The target was a FabA-like domain protein from Lactobacillus.

Target sequence: MNIKLFVNQNKAVDQVTINAAEIKQLTGNQSPLSLLDQVLEIDPGKSLVGLKNVSANESYFAGHFPGNPVMPGVLIIQTGIEAVQVLNGAKWHGKLSEIKKARFRKMVKPGDQLEIKISKKDSEIYEAKAMLNDDVACSVELLFS

Starting minibinder sequence: NSSQVDQLIQILKLLLKDLAEELEEDDDDEEDIEQFLLFLYMDFVNLSNLFDDEDVEELFELFEKILSYYFDDDEFFEFLEFFYRFYRQ

Here is the predicted structure of the unmutated complex.
């Protein structure tokens, strides 16, 4: 079998892979606070699935709990906000105005991979979930105005 | 980037507001509230070196308000001592 299968791209009209450089252009964010690594699936105007790879070398792990490094929940939420910006495109001007129903169920640690799921609930409300495998590590409603 | 740091501060403030609102509803599990507060405290400690002194003071006052509602004075004092030890060393 030839190399084409190894590099096979998703041909679904509403499913695209968006890489980290493209995400930075869409959000206007810069390292080290551009956190969303990849978009795996996007259904325009409805939902997005992305990835965050949690590296042991990220600057926020050098902090005050050296024996038990944890990804800050604030940064998990920022990753979700970046995903909302990508879902809505570069021309979208929404500003975070409220956070509701926040739940933090699992600590996220170096070596973890988060699946970031965004669902648009109405014009102002997005549900964000950060998954560790099949477990919900964080869930929240994000409101933009 | 200072605008990105300002966003992190806003996220933390909005999370603290959500926690305070949930405390008023009386139907949340005590363990869920303690876990939420622990995560927010850890966020504050881990990110505080990015914030200037005025933002740290404002965020600490928000934590103090929530802690005084939920914990007795001894637990509140232990939290302040723990934070001071790790942040002001």
């Amino acid at each position: 079998m030839n190399i084409k299968l190894f590099v096979n791209q998703n041909k679904a009209v509403d499913q695209v892979t968006i890489n980290a450089a493209e995400i930075k252009q869409l959000t206007g964010n810069q390292s080290p606070l551009s956190l969303l690594d990849q978009v795996l699936e996007i259904d325009p105007g409805k939902s997005l699935v992305g990835l965050k790879n949690v590296s042991a070398n990220e600057s926020y792990f050098a902090g005050h709990f050296p024996g038990n490094p944890v990804m800050p929940g604030v940064l998990i939420i920022q990753t979700g906000i970046e995903a909302v910006q990508v879902l809505n495109g570069a021309k979208w001007h929404g500003k975070l105005s409220e956070i509701k129903k926040a739940r933090f169920r699992k600590m996220v640690k170096p070596g973890d991979q988060l699946e970031i799921k965004i669902s648009k609930k109405d014009s102002e409300i997005y549900e964000a979930k950060a998954m560790l495998n099949d477990d919900v590590a964080c869930s929240v409603e994000l409101l933009f105005s | 980037n200072s605008s990105q740091v300002d966003q992190l501060i806003q996220i933390l403030k909005l999370l603290l507001k959500d926690l305070a609102e949930e405390l008023e509803e009386d139907d949340d599990d005590e363990e869920d509230i303690e876990q939420f507060l622990l995560f927010l405290y850890m966020d504050f400690v881990n990110l505080s070196n990015l914030f200037d002194d005025e933002d740290v003071e404002e965020l600490f006052e928000l934590f103090e308000k929530i802690l005084s509602y939920y914990f007795d004075d001894d637990e509140f004092f232990e939290f302040l001592e723990f934070f001071y030890r790790f942040y002001r060393q």

All structures and binding effects here were computed rather than measured, and may be mistaken.

The first step made L8F/D32N/D43L/L47A in the starting binder, which served as the parent, the best design so far. L8 had touched target L33, V74, L75 and Q78, and D32 had formed a salt bridge with target R105. D43 had hydrogen-bonded to the target backbone at G73 and V74, with L47 resting nearby on target P72 and V74. The variant ranked far worse. The binder shifted, L43 and A47 lost their contacts, F8 lost target Q78, and N32 turned to target F104. A leucine side chain cannot accept hydrogen bonds, so position 43 was one plausible cause.

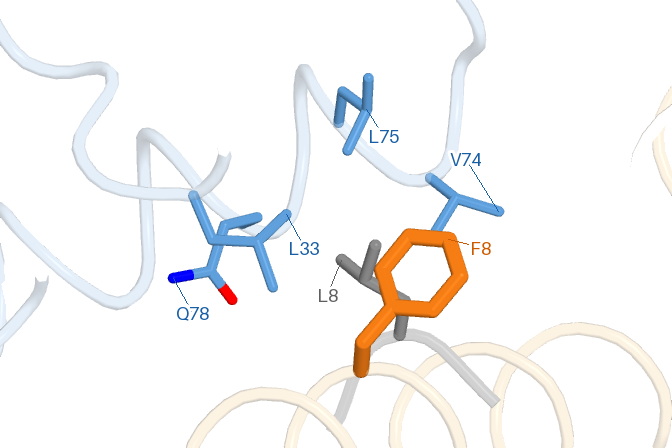
L8->F near target L33, V74, L75 and Q78, with the old side chain gray, the new one orange and target residues blue. The close-ups each come from a single predicted structure, whose polar contacts are dashed; the text goes by what most predictions agree on, which may be fewer bonds.

Next came D43->N/N46->G/L50->F. D43 had held the target's G73 and V74 backbone, N46 had leaned on target F65, and L50 had made no lasting contact. This design also ranked far worse than the parent. N43 kept the hydrogen bond to target V74 but lost G73, G46 only grazed the surface, and F50 reached target L33 and Y60. A neutral amide may be a poor replacement for a carboxylate facing backbone NH groups.

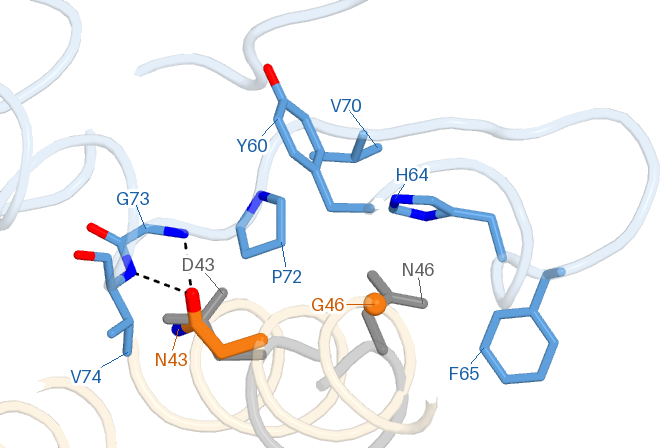
D43->N and N46->G near target H64, F65, P72, G73 and V74.

In Q4->T/D18->W/F39->E/F82->V, Q4 had lain against target N29 and L33, and D18 had hydrogen-bonded to the target backbone at K101 and A102. F39 had covered target F104, K106 and M107, while F82 lay off the interface. The ranking was about unchanged. T4 hydrogen-bonded to target N29, W18 spread over target I99 through A102, and E39 hardly reached target F104. The broad indole may have offset the lost interactions.

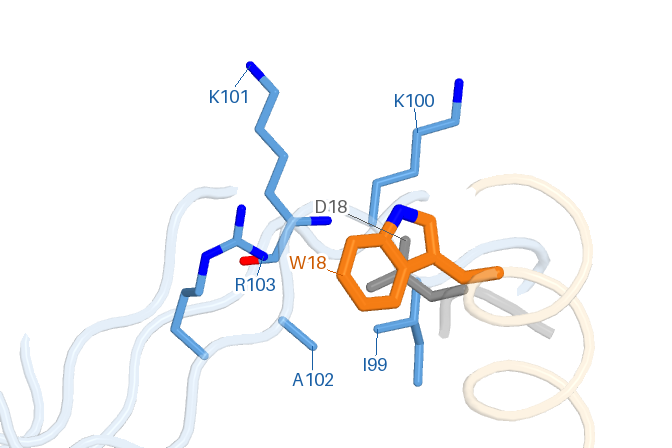
D18->W beside target I99 through R103.

The step E21->Y/L38->D/M42->E/F82->L altered E21, the salt-bridge partner of target K100, and M42, which had touched target V70. Neither L38 nor F82 had a stable contact. It ranked worse. Y21 left the target, and E42 lay against target V70 and M107. Placing a charge against these nonpolar side chains may have been costly, as may losing the salt bridge.

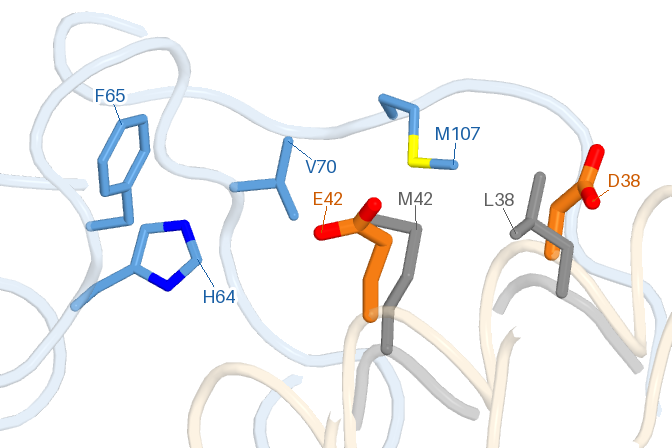
M42->E and L38->D near target H64, F65, V70 and M107.

Y41->W/F63->I changed binder residues on helices 2 and 3 that had not consistently touched the target. The result ranked below the parent. Neither replacement reached the target, though binder Q4 and L8 lost some contacts. The interface offered no clear explanation, and packing within the binder may have suffered.

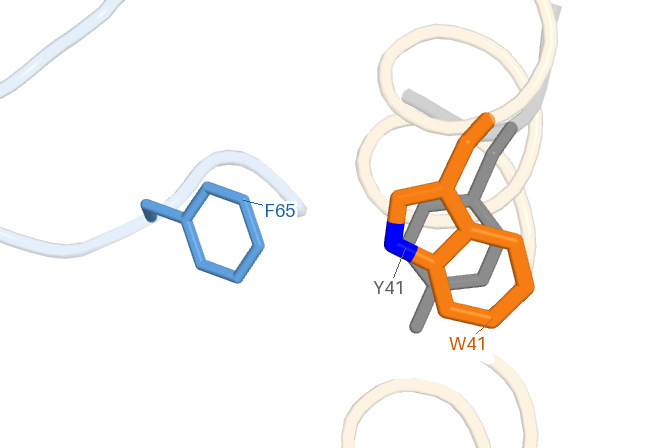
Y41->W with target F65.

L15->M/E22->P/L38->N/N46->R followed. L15 had sat against target I99 and F104, E22 had paired with target R103, N46 had touched target F65, and L38 had no partner. This combination ranked worse. M15 added target I77 and A102, and R46 added target V70, but P22 lost the salt bridge. Proline lacks the backbone NH that a helix needs, so it may also have disturbed helix 1.

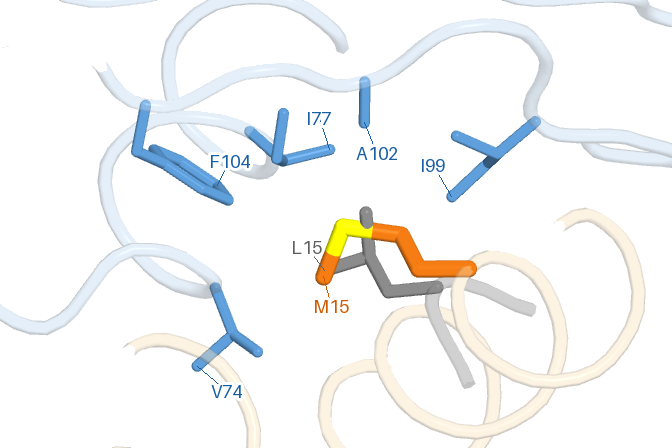
L15->M among target V74, I77, I99, A102 and F104.

Q4->I/L8->M/L14->H/E21->W ran along helix 1. Q4 and L8 had both touched target L33, L14 had rested on the target strand from L96 to I99, and E21 had paired with target K100. The variant ranked level with the parent. I4 met target P32 and L33, M8 kept target V74 and L75, H14 stayed on the strand, and W21 made no contact. The K100 salt bridge therefore seemed dispensable, at least in this combination.

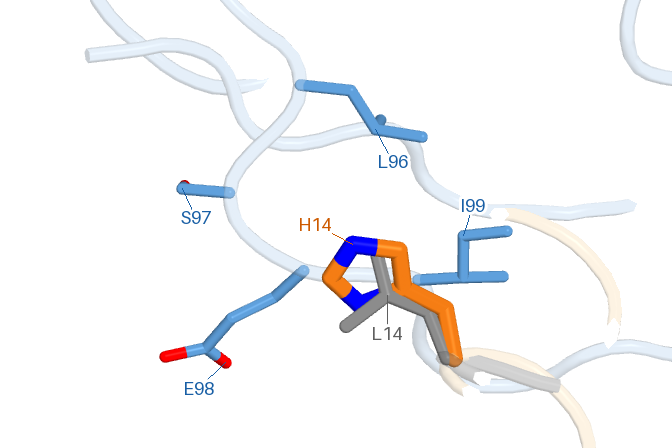
L14->H against target L96 through I99.

With D18->Y/L47->I/F82->R, the residues replaced were D18, bonded to the target backbone at K101 and A102, L47, resting on target P72 and V74, and the noncontacting F82. A worse ranking resulted. Y18 kept a hydrogen bond to target A102, but I47 only brushed its partners, and binder E22 and D32 lost their salt bridges. Isoleucine branches close to the backbone and may have fitted less well than leucine.

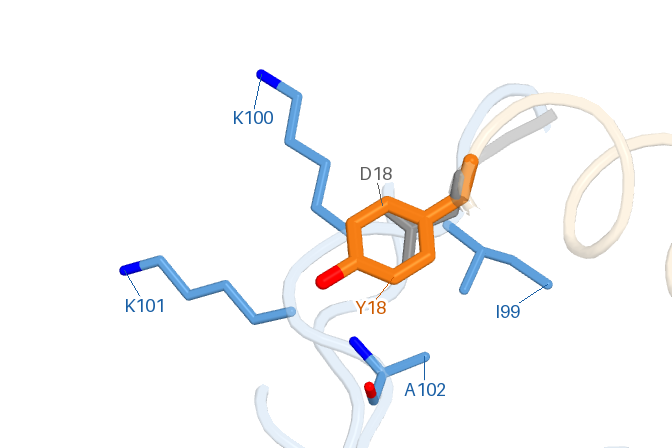
D18->Y beside target I99, K100, K101 and A102.

The next step was I11->A/D43->N/F82->R/F83->M. I11 had nestled among target V74, I77, Q78 and I81, D43 had bonded to the target's G73 and V74 backbone, and both phenylalanines lacked stable contacts. It ranked far worse. A11 was too short to do more than skim the patch, and N43 touched target P72 without its hydrogen bonds. Weakening neighboring attachment points together probably contributed.

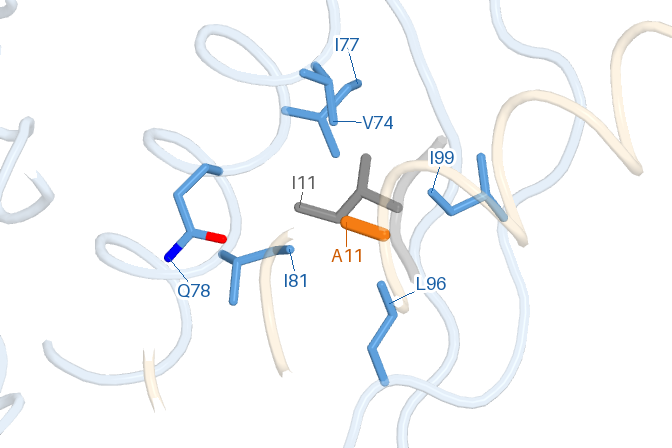
I11->A facing target V74, I77, Q78, I81, L96 and I99.

Q7->H/L40->F replaced Q7, which had hydrogen-bonded to target Q78, and L40, which had just grazed target F104. The design ranked much as the parent did. H7 preserved the hydrogen bond, and F40 stayed clear of the target. Histidine can both donate and accept hydrogen bonds, which likely let it stand in for glutamine.

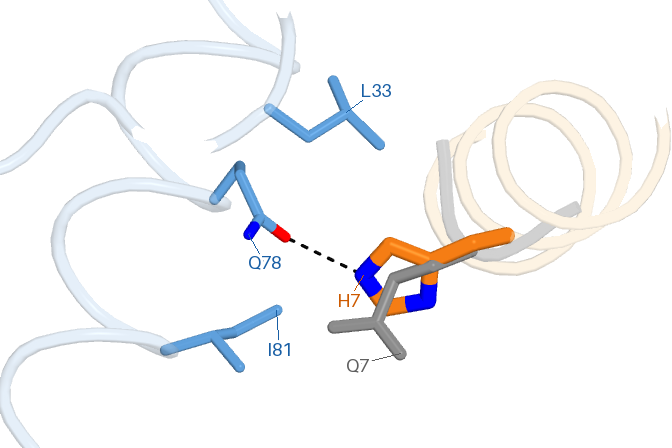
Q7->H near target L33, Q78 and I81.

I11->V/E22->D/L38->K/Y41->F shortened I11, in its patch around target I77, and E22, the partner of target R103. L38 and Y41 had no persistent contacts. This variant ranked worse. V11 kept target V74 and I77 but lost Q78 and I81, while D22 retained the salt bridge. The cause was unclear, although every variant that replaced L38 or Y41 ranked lower, hinting at a role in the binder's own fold.

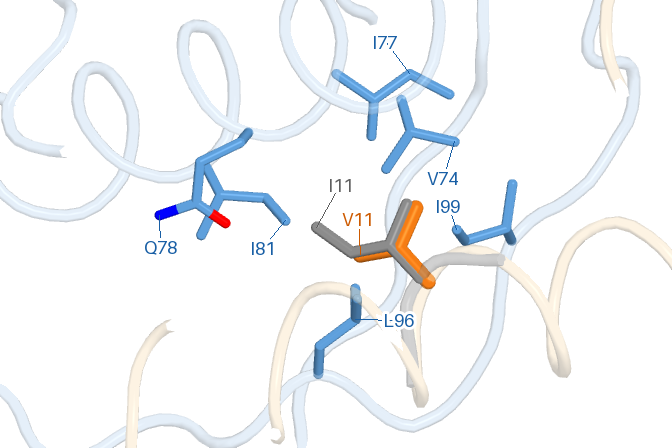
I11->V facing target V74, I77, Q78, I81, L96 and I99.

In L12->K/Q35->Y/V45->H/L47->I, L12 had touched target V74, and Q35 had brushed target F104 and R105. V45 had met target F65, and L47 target P72 and V74. The design ranked far below the parent. K12 stayed on target V74 and Y35 reached target R105, but H45 and I47 came away, as did binder N46. The end of helix 2 had apparently lost its hold on the target loop.

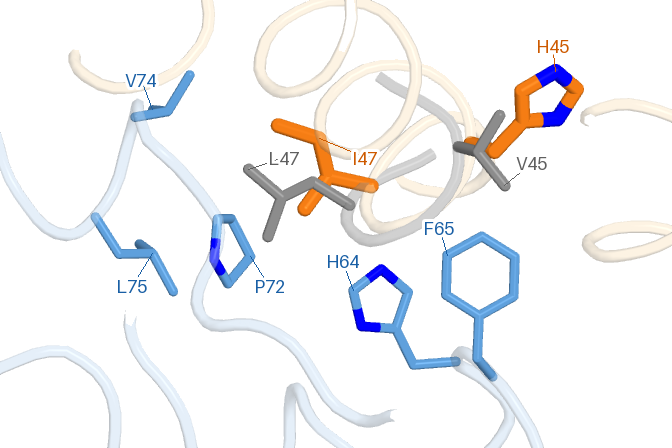
L47->I and V45->H near target H64, F65, P72, V74 and L75.

D29->T/M42->G/N46->G changed a noncontacting loop residue, D29, along with M42 and N46, which had touched target V70 and F65 respectively. It ranked better and became the parent. The backbone of G42 hydrogen-bonded to target H64, G46 skimmed target G63 through F65, and T29 stayed away. Removing side chains may have let helix 2 approach the loop more closely. N46->G had also been in a far worse design, which shows how little one combination reveals about a single substitution.

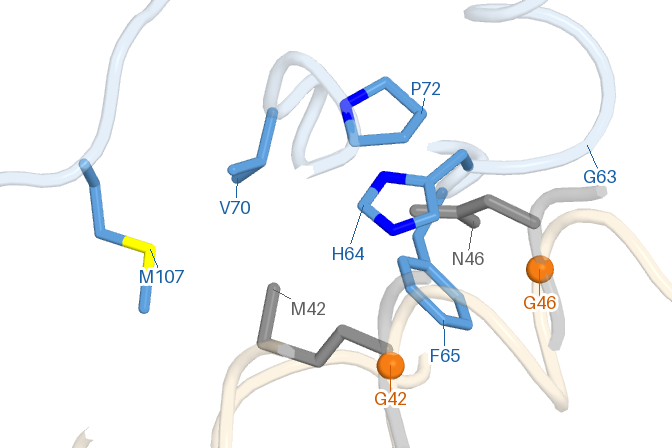
N46->G and M42->G near target G63, H64, F65, V70 and P72.

On this parent, L14->M/L15->W/L47->Y enlarged or lengthened the leucines that had met the target's L96 to I99 strand, its I99 and F104, and its P72, respectively. The variant ranked far worse. M14 kept the same partners, W15 added target G73, V74, I77 and A102, and Y47 reached target V74. However, binder H-bonds from Q10 to target L96 and from D18 to target A102 disappeared, and V45 left target F65. The large rings may have crowded their neighbors out of position.

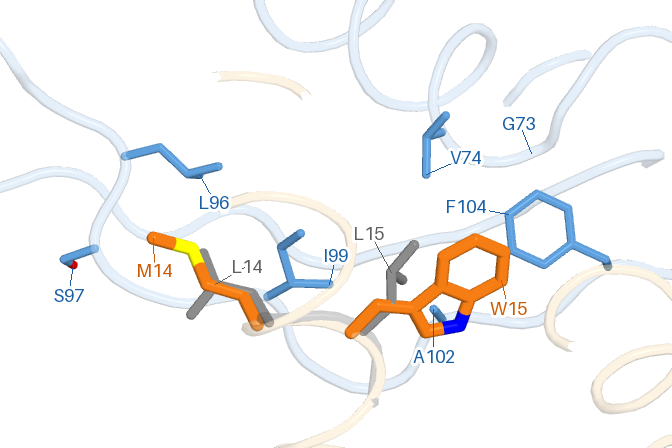
L15->W and L14->M near target V74, L96, I99, A102 and F104.

D18->F/F36->L/D43->N replaced both aspartates that had bonded to the target backbone, plus F36, which had lain on target A102 and F104. It too ranked far worse. F18 lost the hydrogen bonds, L36 kept only target F104, and binder E21 and D28 lost their salt bridges. N43 retained its bonds to target G73 and V74. Every design lacking D43 nevertheless fell sharply, suggesting that the charge itself mattered.

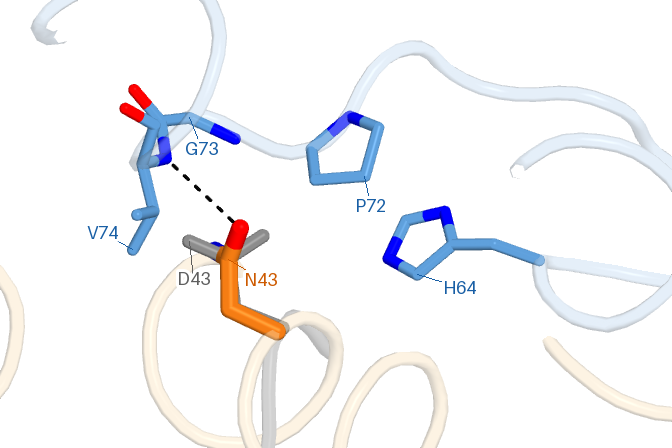
D43->N near target H64, P72, G73 and V74.

Q7->L/Q10->H altered helix 1 glutamines that had hydrogen-bonded to target Q78 and to the target's L96 backbone, respectively. The pair ranked better and was carried forward. L7 lay against target Q78, H10 preserved the backbone bond, and binder Q4 took over hydrogen bonding to Q78. Leucine may have added nonpolar contact and helix stability at little cost in polar interactions.

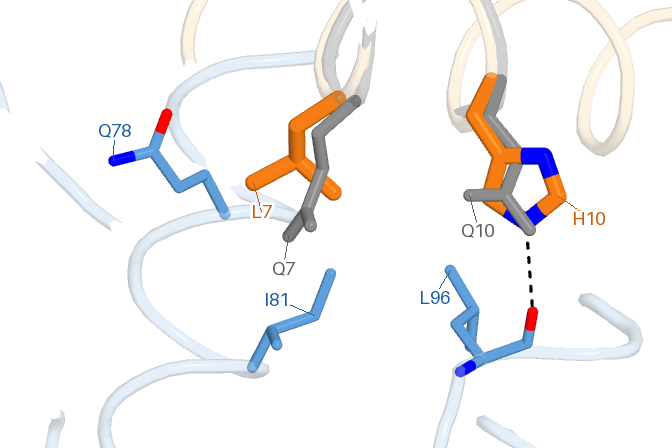
Q7->L and Q10->H near target Q78, I81 and L96.

Then came L14->H/F39->Q/F86->L. L14 had rested on target L96 through I99, F39 on target F104, K106 and M107, and F86, in helix 4, on target M107. The ranking was far worse than the parent's. H14 kept its partners and Q39 touched target G73 and F104, but neither Q39 nor L86 reached target M107. L14->H and a polar residue at 39 had each been tolerated earlier, so losing both aromatic rings around M107 was a plausible cause.

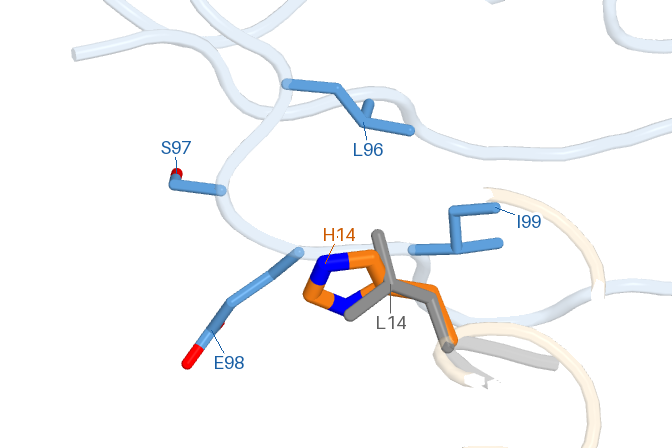
L14->H beside target L96, S97, E98 and I99.

I11->T/L12->D/D28->G/F36->L changed I11, set among target V74, I77, Q78 and I81, and L12, which had touched target V74. D28 had paired with target R103, and F36 had covered target A102 and F104. This design ranked better and replaced the parent. T11 touched target V74, I77 and L96, D12 stayed beside V74, G28 only grazed R103, and L36 kept F104. Binder Q4 regained its hydrogen bond to the target's Q30 backbone. These contacts did not readily explain the gain, though helix 1 may have settled more favorably.

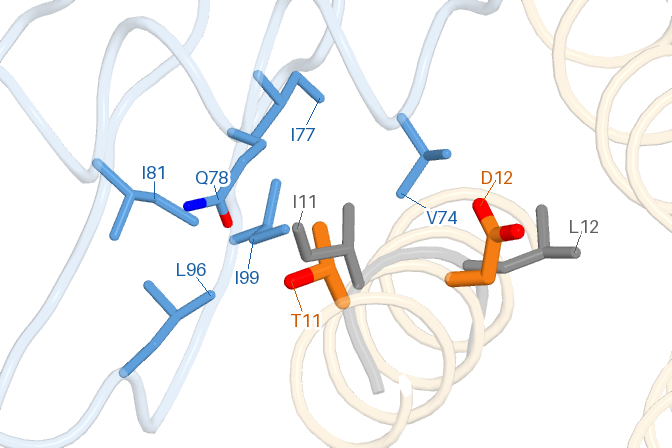
I11->T and L12->D near target V74, I77, Q78, I81, L96 and I99.

That design was the best overall and ranked far better than the start, with a confidently predicted interface. It carried Q7->L/Q10->H/I11->T/L12->D/D28->G/D29->T/F36->L/M42->G/N46->G.

Final sequence: NSSQVDLLIHTDKLLLKDLAEELEEDDGTEEDIEQLLLFLYGDFVGLSNLFDDEDVEELFELFEKILSYYFDDDEFFEFLEFFYRFYRQ

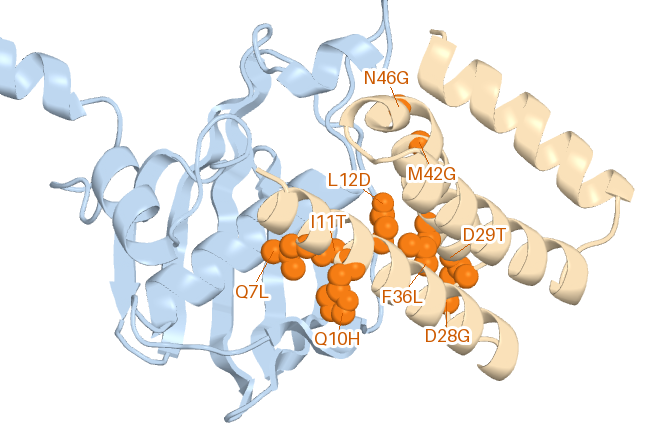
The whole final complex, with the target pale blue, the binder pale orange and side chains that differ from the start as orange spheres.

The predictions favored a binder whose first two helices carried most of the interface. The most consistent preference was aspartate at binder position 43, facing the target backbone at G73 and V74. Nearby, they favored V45 against target F65, L47 against target P72, and glycines at 42 and 46 along the loop containing target H64.

On helix 1, the favored design kept leucines at 8, 14 and 15 for the nonpolar surface running from target L33 and V74 to I99. Position 11 took threonine, although designs with valine or alanine there ranked lower. Q4, H10 and D18 supplied hydrogen bonds to the target backbone, while binder E22 and D32 met target R103 and R105. Binder L36 and F39 covered target F104, and on helix 4, F83 and Y87 met target F65 and F86 met target M107.

The combinations to avoid, by prediction, were those that replaced D43 or L47, put tryptophan at 15 or proline at 22, removed F39 and F86 together, or disturbed L38 or Y41. Because substitutions always came in groups, each of these preferences remained an inference.